# Side-chain swaps in a nanobody against D,D-heptose 1,7-bisphosphate phosphatase

The target is D,D-heptose 1,7-bisphosphate phosphatase from an Armatimonadota bacterium.

Target sequence: MKAAFLDRDGVINEDRDDYVKNIRELKIYPHAPEAIKCLNEAGYVVVVVSNQQGVAKGVLSEDDLRMIEKEITRRVEAAGGCIAAFYYCKHLASENCACRKPKPGMLFQAADDLGIDLTQSVMIGDTERDVQAGKSAGCRTVLLLTGKLTKEDVKTFACKPDDVASDLREATERLCAPDPAR

Starting nanobody, numbered sequentially along the chain: QVQLQESGGGLVQPGGSLRLSCAASGFIFRFAIMGWVRQAPGEGREWVSAISLRARKIYYADSVKGRFTIARDNVKNTLYLLMDSLKSDDTAVYYCARTLHMPVRDVDLYDYWGQGTQVTVSS

Predicted complex (target, then binder):
């Protein structure tokens, strides 16, 4: 089984410097629900993997996180797509856990839980941490330029993505192309 | 819209068997983590069993382990619970449910629920 691992912030919804804390701050990219549907139609199980340190910092509650998740799920399902599971790392960075990206722990856990072949899977994110997590897990990696990064910044990465796209729509068009060898 | 519809409940003698079915629609069933939860009269909801994608992992509550079997048919979009060696303590409304989280024992994390089917075990 192949998966598309998606970061949440900067991939499905607009990122915020001060965390997305509630539904009012949640701005789902208009293209994201349909892009997730396309991934499903191409045979990818879609799994969200997100660092959510804001929960441990008390900036948002677990209930707030669940409400944001429910709204994302509603929008994706209304478009005919499916997110199979959400994995969050809620630890502080200082806790040195195994799950916080750039560590691949959430990808390994999802692969074990859901029977995912990581070598046939892709990690899509908007930071170098996402690229590093994906590569450490043995996934193909796609970086989105939806955040503060530019193409020039990517040239300086120690951990280079396999592909770069402007947003999730562009990334999925390439991943869903009928000629998988090219 | 997600729909889960249970069937197969009924009255059975202690030691008997029942097979519950849950027909699913409105989501991509083969990509969903599915479970069974029960509620006896006057009690809270008790998690019973869960099954991941392609039956990769199967989980049972200690109270039903060895007696109940969860299964899924991704072609028919149907979840099953085969209940053997039924006891009076198994009397409950049984719910089919979906979760998007692998703490599968946490009933608060299940986001869609069926209407339930009554199972009654009595002589």
């Amino acid at each position: 089984m192949k998966a598309a691992f998606l970061d949440r912030d900067g991939v499905i919804n607009e990122d915020r410097d001060d965390y997305v804390k509630n539904i009012r701050e949640l701005k789902i990219y208009p293209h994201a629900p349909e892009a997730i549907k396309c991934l499903n139609e191409a045979g990818y199980v879609v799994v969200v993997v997100s660092n959510q340190q804001g929960v441990a910092k008390g900036v948002l509650s677990e209930d707030d996180l669940r409400m944001i998740e429910k709204e994302i799920t509603r929008r994706v399902e209304a478009a005919g797509g499916c997110i199979a599971a959400f994995y969050y790392c809620k630890h502080l960075a200082s806790e040195n856990c195994a799950c916080r990206k750039p560590k691949p722990g959430m990808l390994f856990q999802a692969a074990d839980d859901l029977g995912i072949d990581l070598t046939q899977s892709v990690m899509i994110g908007d930071t170098e941490r996402d690229v590093q997590a994906g590569k450490s897990a043995g996934c193909r990696t796609v970086l989105l330029l939806t955040g503060k990064l530019t193409k020039e910044d990517v040239k300086t990465f120690a951990c280079k993505p396999d592909d770069v796209a402007s947003d999730l729509r562009e990334a999925t068009e390439r991943l869903c192309a009928p000629d998988p060898a090219r | 819209q997600v729909q889960l519809q249970e069937s197969g409940g009924g009255l059975v003698q202690p030691g008997g068997s029942l097979r519950l079915s849950c027909a699913a629609s409105g989501f991509i069933f083969r990509f969903a983590i599915m479970g069974w939860v029960r509620q006896a009269p006057g009690e809270g909801r008790e998690w019973v069993s869960a099954i991941s994608l392609r039956a990769r992992k199967i989980y049972y509550a200690d109270s039903v382990k060895g007696r109940f079997t969860i299964a899924r048919d991704n072609v028919k979009n149907t979840l099953y619970l085969l209940m053997d060696s039924l006891k009076s303590d198994d009397t409950a409304v049984y719910y089919c449910a979906r979760t998007l989280h692998m703490p599968v024992r946490d009933v608060d994390l299940y986001d869609y629920w069926g209407q339930g089917t009554q199972v009654t075990v009595s002589s």

Every structure and outcome here is a computed view of the interface, and none is a laboratory measurement.

## Lys57 to His and His101 to Met

Swapping Lys57 to His and His101 to Met is predicted to leave the nanobody a far weaker binder. In the parent, meaning the best design so far, Lys57 in CDR2 forms salt bridges with target Asp112 and Asp113. His101 in CDR3 hydrogen-bonds to target Glu69 and the Phe86 backbone while lying against Phe86 and Tyr88. The mutant cannot be placed reliably on the target, and this pair alone cannot tell us which swap is responsible. Neither is kept.

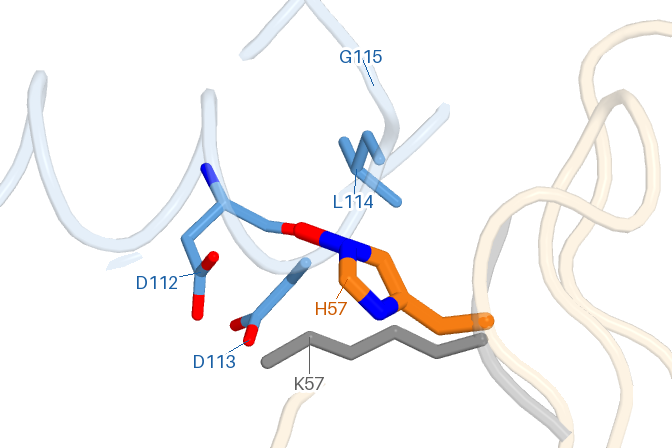
Binder Lys57 to His, with the old side chain gray, the new one orange, and target Asp112, Asp113, Leu114 and Gly115 blue. The close-ups each come from a single predicted structure, whose polar contacts are dashed; the text goes by what most predictions agree on, which may be fewer bonds.

## Phe31 to Ile and Asp108 to Gln

The mutant carrying Phe31 to Ile and Asp108 to Gln is modelled as a weaker binder than the parent. Phe31 in CDR1 rests on target Asn40, Tyr44 and Val45, whereas isoleucine reaches only Cys82. Position 108 in CDR3 just grazes target Arg66 either way. Other contacts shift too, and binder Arg56 loses its bonds to target Asp112. I suspect the missing ring, but the swaps are not separated here. The parent stays.

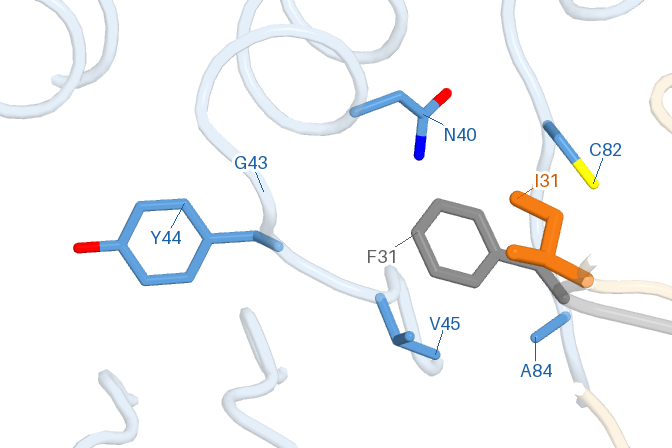
Binder Phe31 to Ile, with target Asn40, Tyr44, Val45 and Cys82.

## Ile28 to Pro

With Ile28 to Pro, the nanobody's predicted hold on the target loosens. This CDR1 isoleucine touches target Asn40 and Cys82, and proline keeps only Cys82. CDR2 also rearranges, gaining some contacts while Arg56 lets go of target Asp112 and Leu114. Proline's shorter reach or its constrained backbone could be the cause, and Ile28 stays.

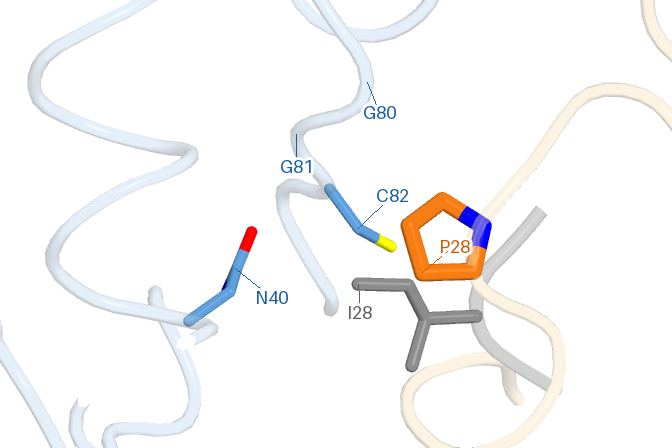
Binder Ile28 to Pro, with target Asn40, Gly80, Gly81 and Cys82.

## His101 to Met

Against the parent, the His101 to Met mutant loses heavily on predicted affinity. No dependable bound arrangement emerges, so this swap is enough to account for the first mutant's result, leaving the effect of Lys57 to His unknown. Methionine offers neither a good hydrogen-bonding partner for target Glu69 nor a ring to set against Phe86 and Tyr88, which probably explains the loss. His101 is retained.

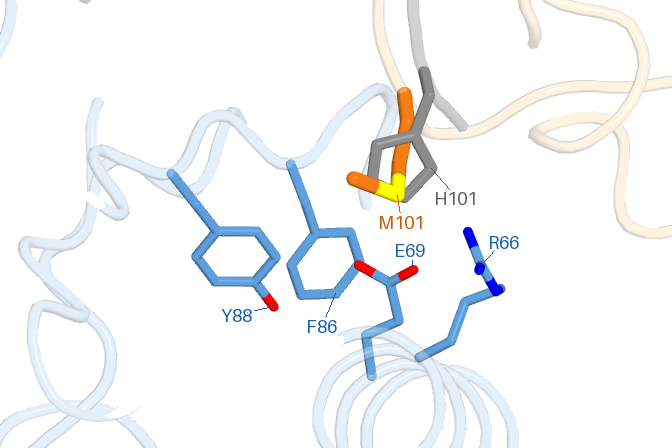
Binder His101 to Met, with target Glu69, Phe86 and Tyr88.

## Leu53 to Asp

In the Leu53 to Asp mutant, computed recognition of the target is far poorer. The parent's leucine, in CDR2, sits against the hydrophobic target residues Met1 and Leu114. With aspartate there is no trustworthy complex to inspect. The likely problem is the cost of stripping water from a carboxylate in a greasy spot, and the swap is dropped.

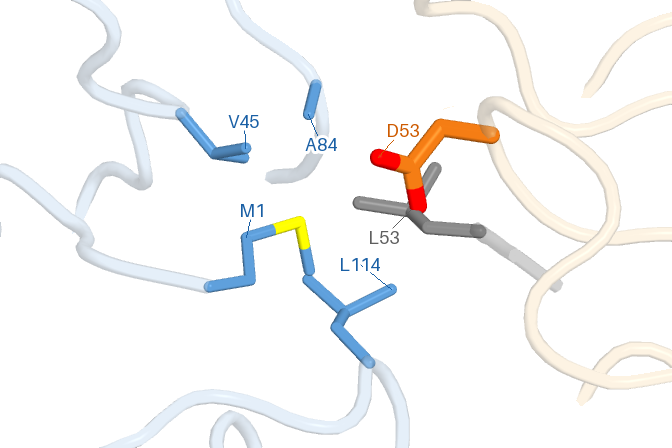
Binder Leu53 to Asp, with target Met1, Val45, Ala84 and Leu114.

## Phe31 to Met

Consider Phe31 to Met: relative to the parent, predicted affinity is lowered. Methionine keeps target Asn40 and picks up Cys82, but gives up Tyr44 and Val45. Salt bridges from binder Arg56 to target Asp112 and from binder Lys57 to target Asp113 also disappear. Isoleucine left the same patch uncovered, which suggests that it takes a broad aromatic ring as well as hydrophobicity to fill this site. Phe31 stays.

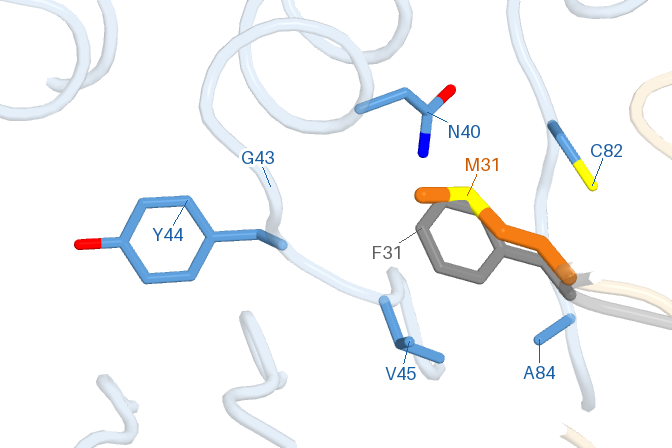
Binder Phe31 to Met, with target Asn40, Tyr44, Val45 and Cys82.

## Leu109 to Tyr

Swapping Leu109 to Tyr is expected to leave the nanobody a weaker binder. The CDR3 leucine leans on target Arg66, and tyrosine preserves that contact while adding a hydrogen bond to the same residue. The contacts do not explain the loss, a reminder that an extra hydrogen bond need not improve a design. The parent is unchanged.

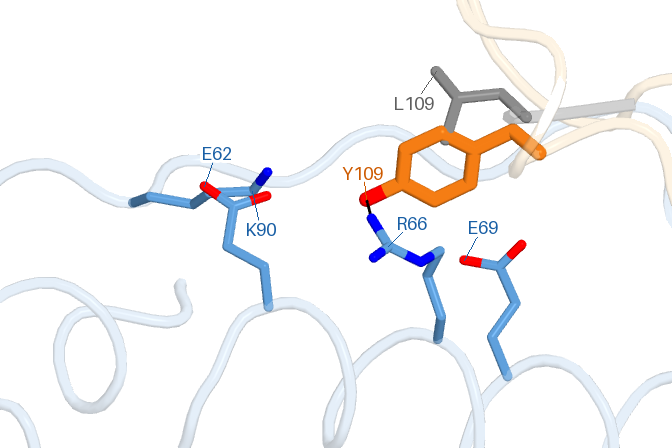
Binder Leu109 to Tyr, with target Glu62, Arg66, Glu69 and Lys90.

## Tyr112 to Val

As a variant of the parent, Tyr112 to Val is predicted to be a stronger binder. The tyrosine, at the end of CDR3, hydrogen-bonds to target Glu77, whereas valine makes no lasting contact with the target. The gain therefore has no evident source in the contacts, though a smaller residue might let the loop settle more comfortably. This mutant becomes the parent.

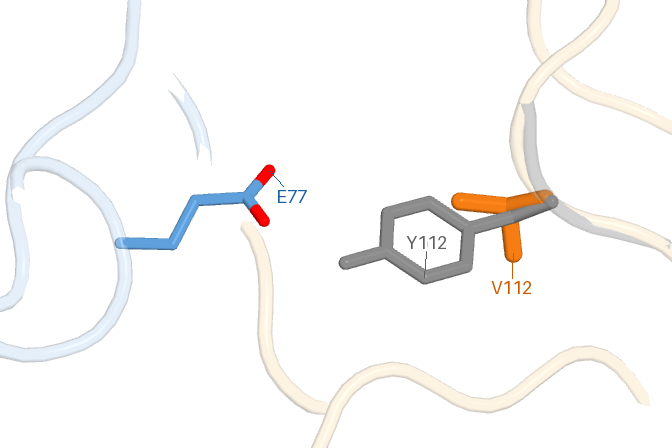
Binder Tyr112 to Val, with target Glu77.

## Arg98 to Ala

With Arg98 to Ala, the modelled hold on the target loosens drastically. Arg98, at the base of CDR3, forms a salt bridge with Glu77 on a target helix. Alanine has neither the charge nor the reach, and the nanobody no longer finds a convincing position on the target. The salt bridge looks like an anchor, and Arg98 stays.

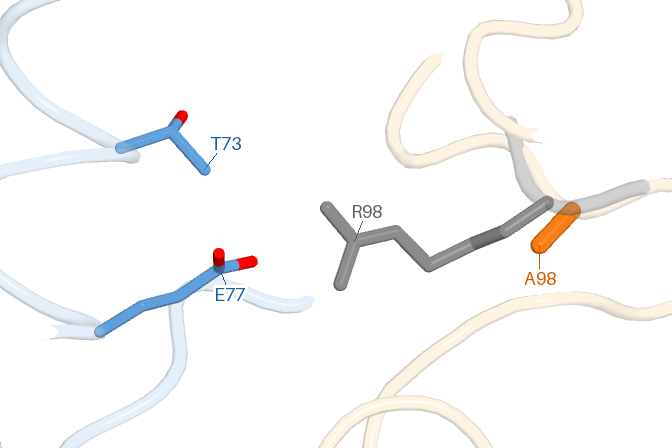
Binder Arg98 to Ala, with target Thr73 and Glu77.

## Arg56 to His

Against the parent, the Arg56 to His mutant wins on predicted affinity. Although this CDR2 arginine engages the target in the starting design, it has no persistent contact in the current parent. Histidine hydrogen-bonds to the backbone of target Asp112 and Gly115 and nestles against Leu114 and Gly115. Binder His101 also recovers its hydrogen bond to the target Phe86 backbone. A compact polar ring seems to suit the end of this target helix better than a long, flexible chain. His56 joins Val112 in the parent.

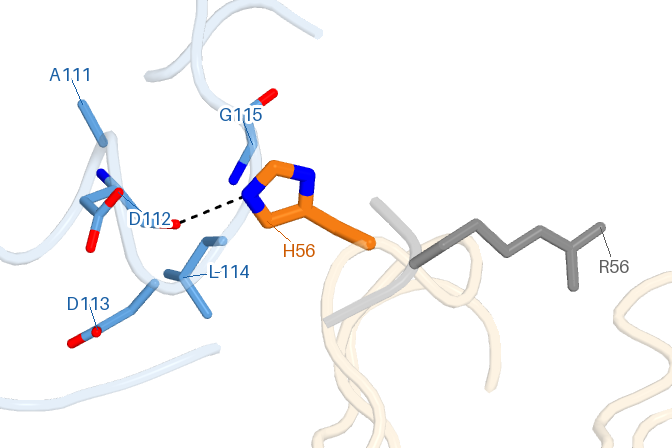
Binder Arg56 to His, with target Asp112, Asp113, Leu114 and Gly115.

## Leu109 to Val and Asp111 to Glu

In the mutant combining Leu109 to Val and Asp111 to Glu, predicted recognition of the target is poorer. Both CDR3 positions are peripheral in this parent. Residue 109 only brushes target Arg66 before and after, and residue 111 trades a glancing contact with target Thr73 for one with Lys70. Binder Met102 even gains packing against target Tyr87. None of this accounts for the decline or assigns it to either swap, and both are dropped.

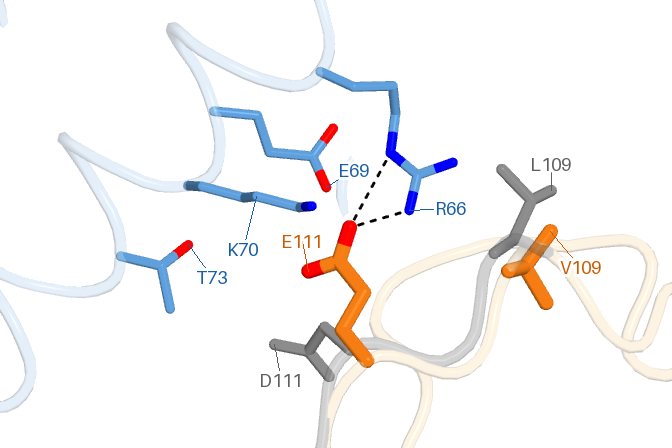
Binder Leu109 to Val and Asp111 to Glu, with target Arg66, Glu69, Lys70 and Thr73.

## Ser52 to Thr and Leu109 to Asp

Consider Ser52 to Thr together with Leu109 to Asp: computed affinity is raised over the parent's. Position 52 in CDR2 only skims target Asp113, whether serine or threonine. Asp109, however, turns a marginal contact with target Arg66 into a salt bridge. Neither tyrosine nor valine offers that complementary charge, so it is the plausible source of the gain, although no mutant isolates it from Thr52. Both swaps are carried forward.

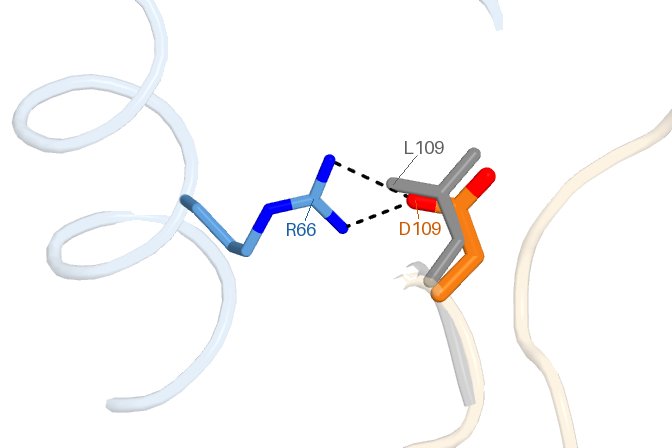
Binder Leu109 to Asp, with target Arg66.

## Arg54 to Ser

Swapping Arg54 to Ser is predicted to leave the nanobody about as good a binder as the parent. The CDR2 arginine lies against target Met1, which serine scarcely reaches. That packing apparently contributes little, and the arginine has no salt bridge to the target to lose. The parent keeps Arg54.

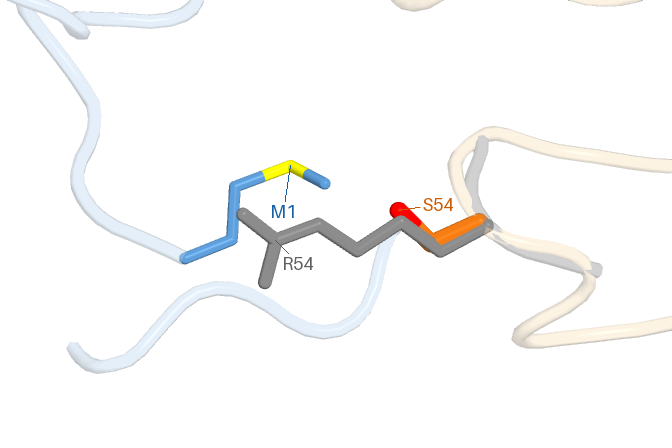
Binder Arg54 to Ser, with target Met1.

## His56 to Ser

As a variant of the parent, His56 to Ser is modelled as a weaker binder. Serine still hydrogen-bonds to the target backbone, now at Asp113 and Gly115, and binder Thr52 gains a bond to the Asp113 backbone. What goes is the bond to target Asp112 and the packing against Leu114 and Gly115. Taken with the unsettled arginine, this suggests that histidine's advantage lies in combining backbone bonds with a snug ring. His56 stays.

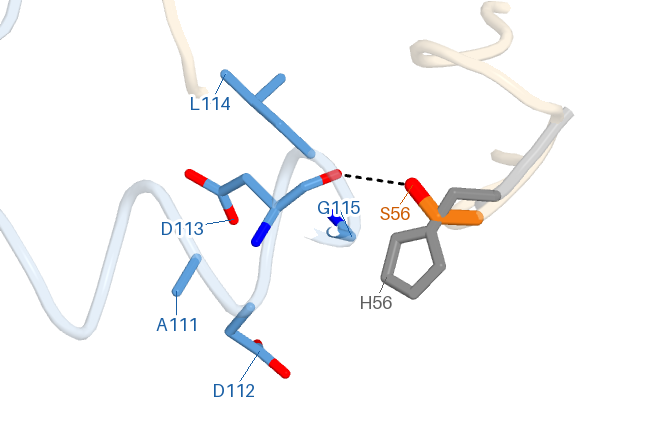
Binder His56 to Ser, with target Asp112, Asp113, Leu114 and Gly115.

## Arg54 to Ile

With Arg54 to Ile, the predicted hold on the target is essentially unchanged. Isoleucine rests on target Met1 as arginine does, while binder His56 loses its hydrogen bond to the target Gly115 backbone. Charged, small polar and branched hydrophobic residues all fare alike at position 54, so it appears tolerant. The swap is not adopted.

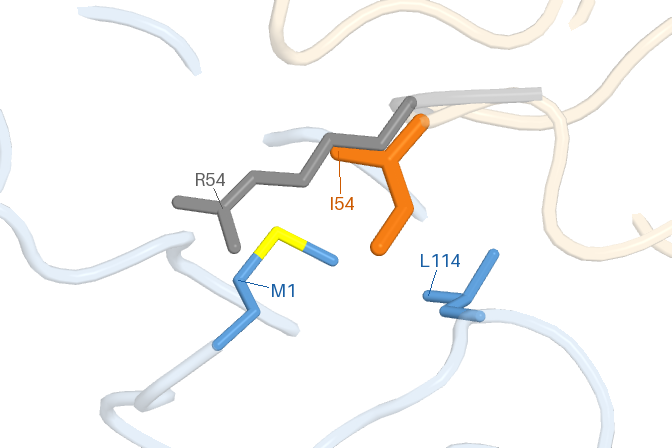
Binder Arg54 to Ile, with target Met1 and Leu114.

## Arg98 to Gln

Against the parent, the Arg98 to Gln mutant loses badly on computed affinity. Glutamine is polar but shorter and uncharged, and the salt bridge with target Glu77 dwindles to a faint touch. Together with the alanine mutant, this argues that the position needs a positive charge with enough reach. Arg98 is retained.

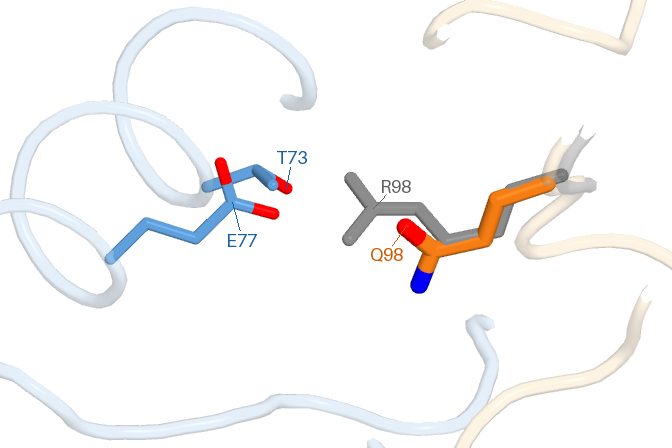
Binder Arg98 to Gln, with target Thr73 and Glu77.

## The design with Ser52 to Thr, Arg56 to His, Leu109 to Asp and Tyr112 to Val

The best design carries these four swaps. It is predicted to bind far better than the starting nanobody, and its interface is modelled with confidence.

Final sequence: QVQLQESGGGLVQPGGSLRLSCAASGFIFRFAIMGWVRQAPGEGREWVSAITLRAHKIYYADSVKGRFTIARDNVKNTLYLLMDSLKSDDTAVYYCARTLHMPVRDVDDYDVWGQGTQVTVSS

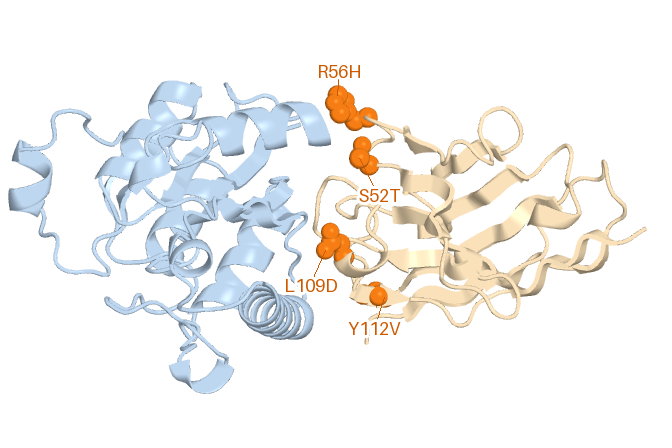
The whole final complex, with the target pale blue, the binder pale orange and the side chains that differ from the start as orange spheres.

## What this target wants from a binder

The predictions depend most sharply on binder positions 98, 101 and 53. They favor arginine at 98 to pair with target Glu77, histidine at 101 to bond with target Glu69 and lie against Tyr88, and a hydrophobic leucine at 53, which ends up against target Met1 and Val45. In CDR1 they favor an aromatic ring at 31, over target Asn40, Tyr44 and Val45, and isoleucine at 28. Binder Leu100 pairs its backbone with target Phe86, and binder Lys57 bridges to target Asp112, but neither is tested alone.

Around that core, the predictions favor histidine at 56 for both backbone bonding and packing, and valine over tyrosine at 112 for reasons the contacts leave open. They probably also favor an acid at 109 facing target Arg66, although that gain is seen only alongside Thr52. Position 54 accepts varied chemistry.

The changes they disfavor are a neutral residue at 98, methionine at 101, an acid at 53, loss of the ring at 31 or 56, proline at 28 and tyrosine at 109.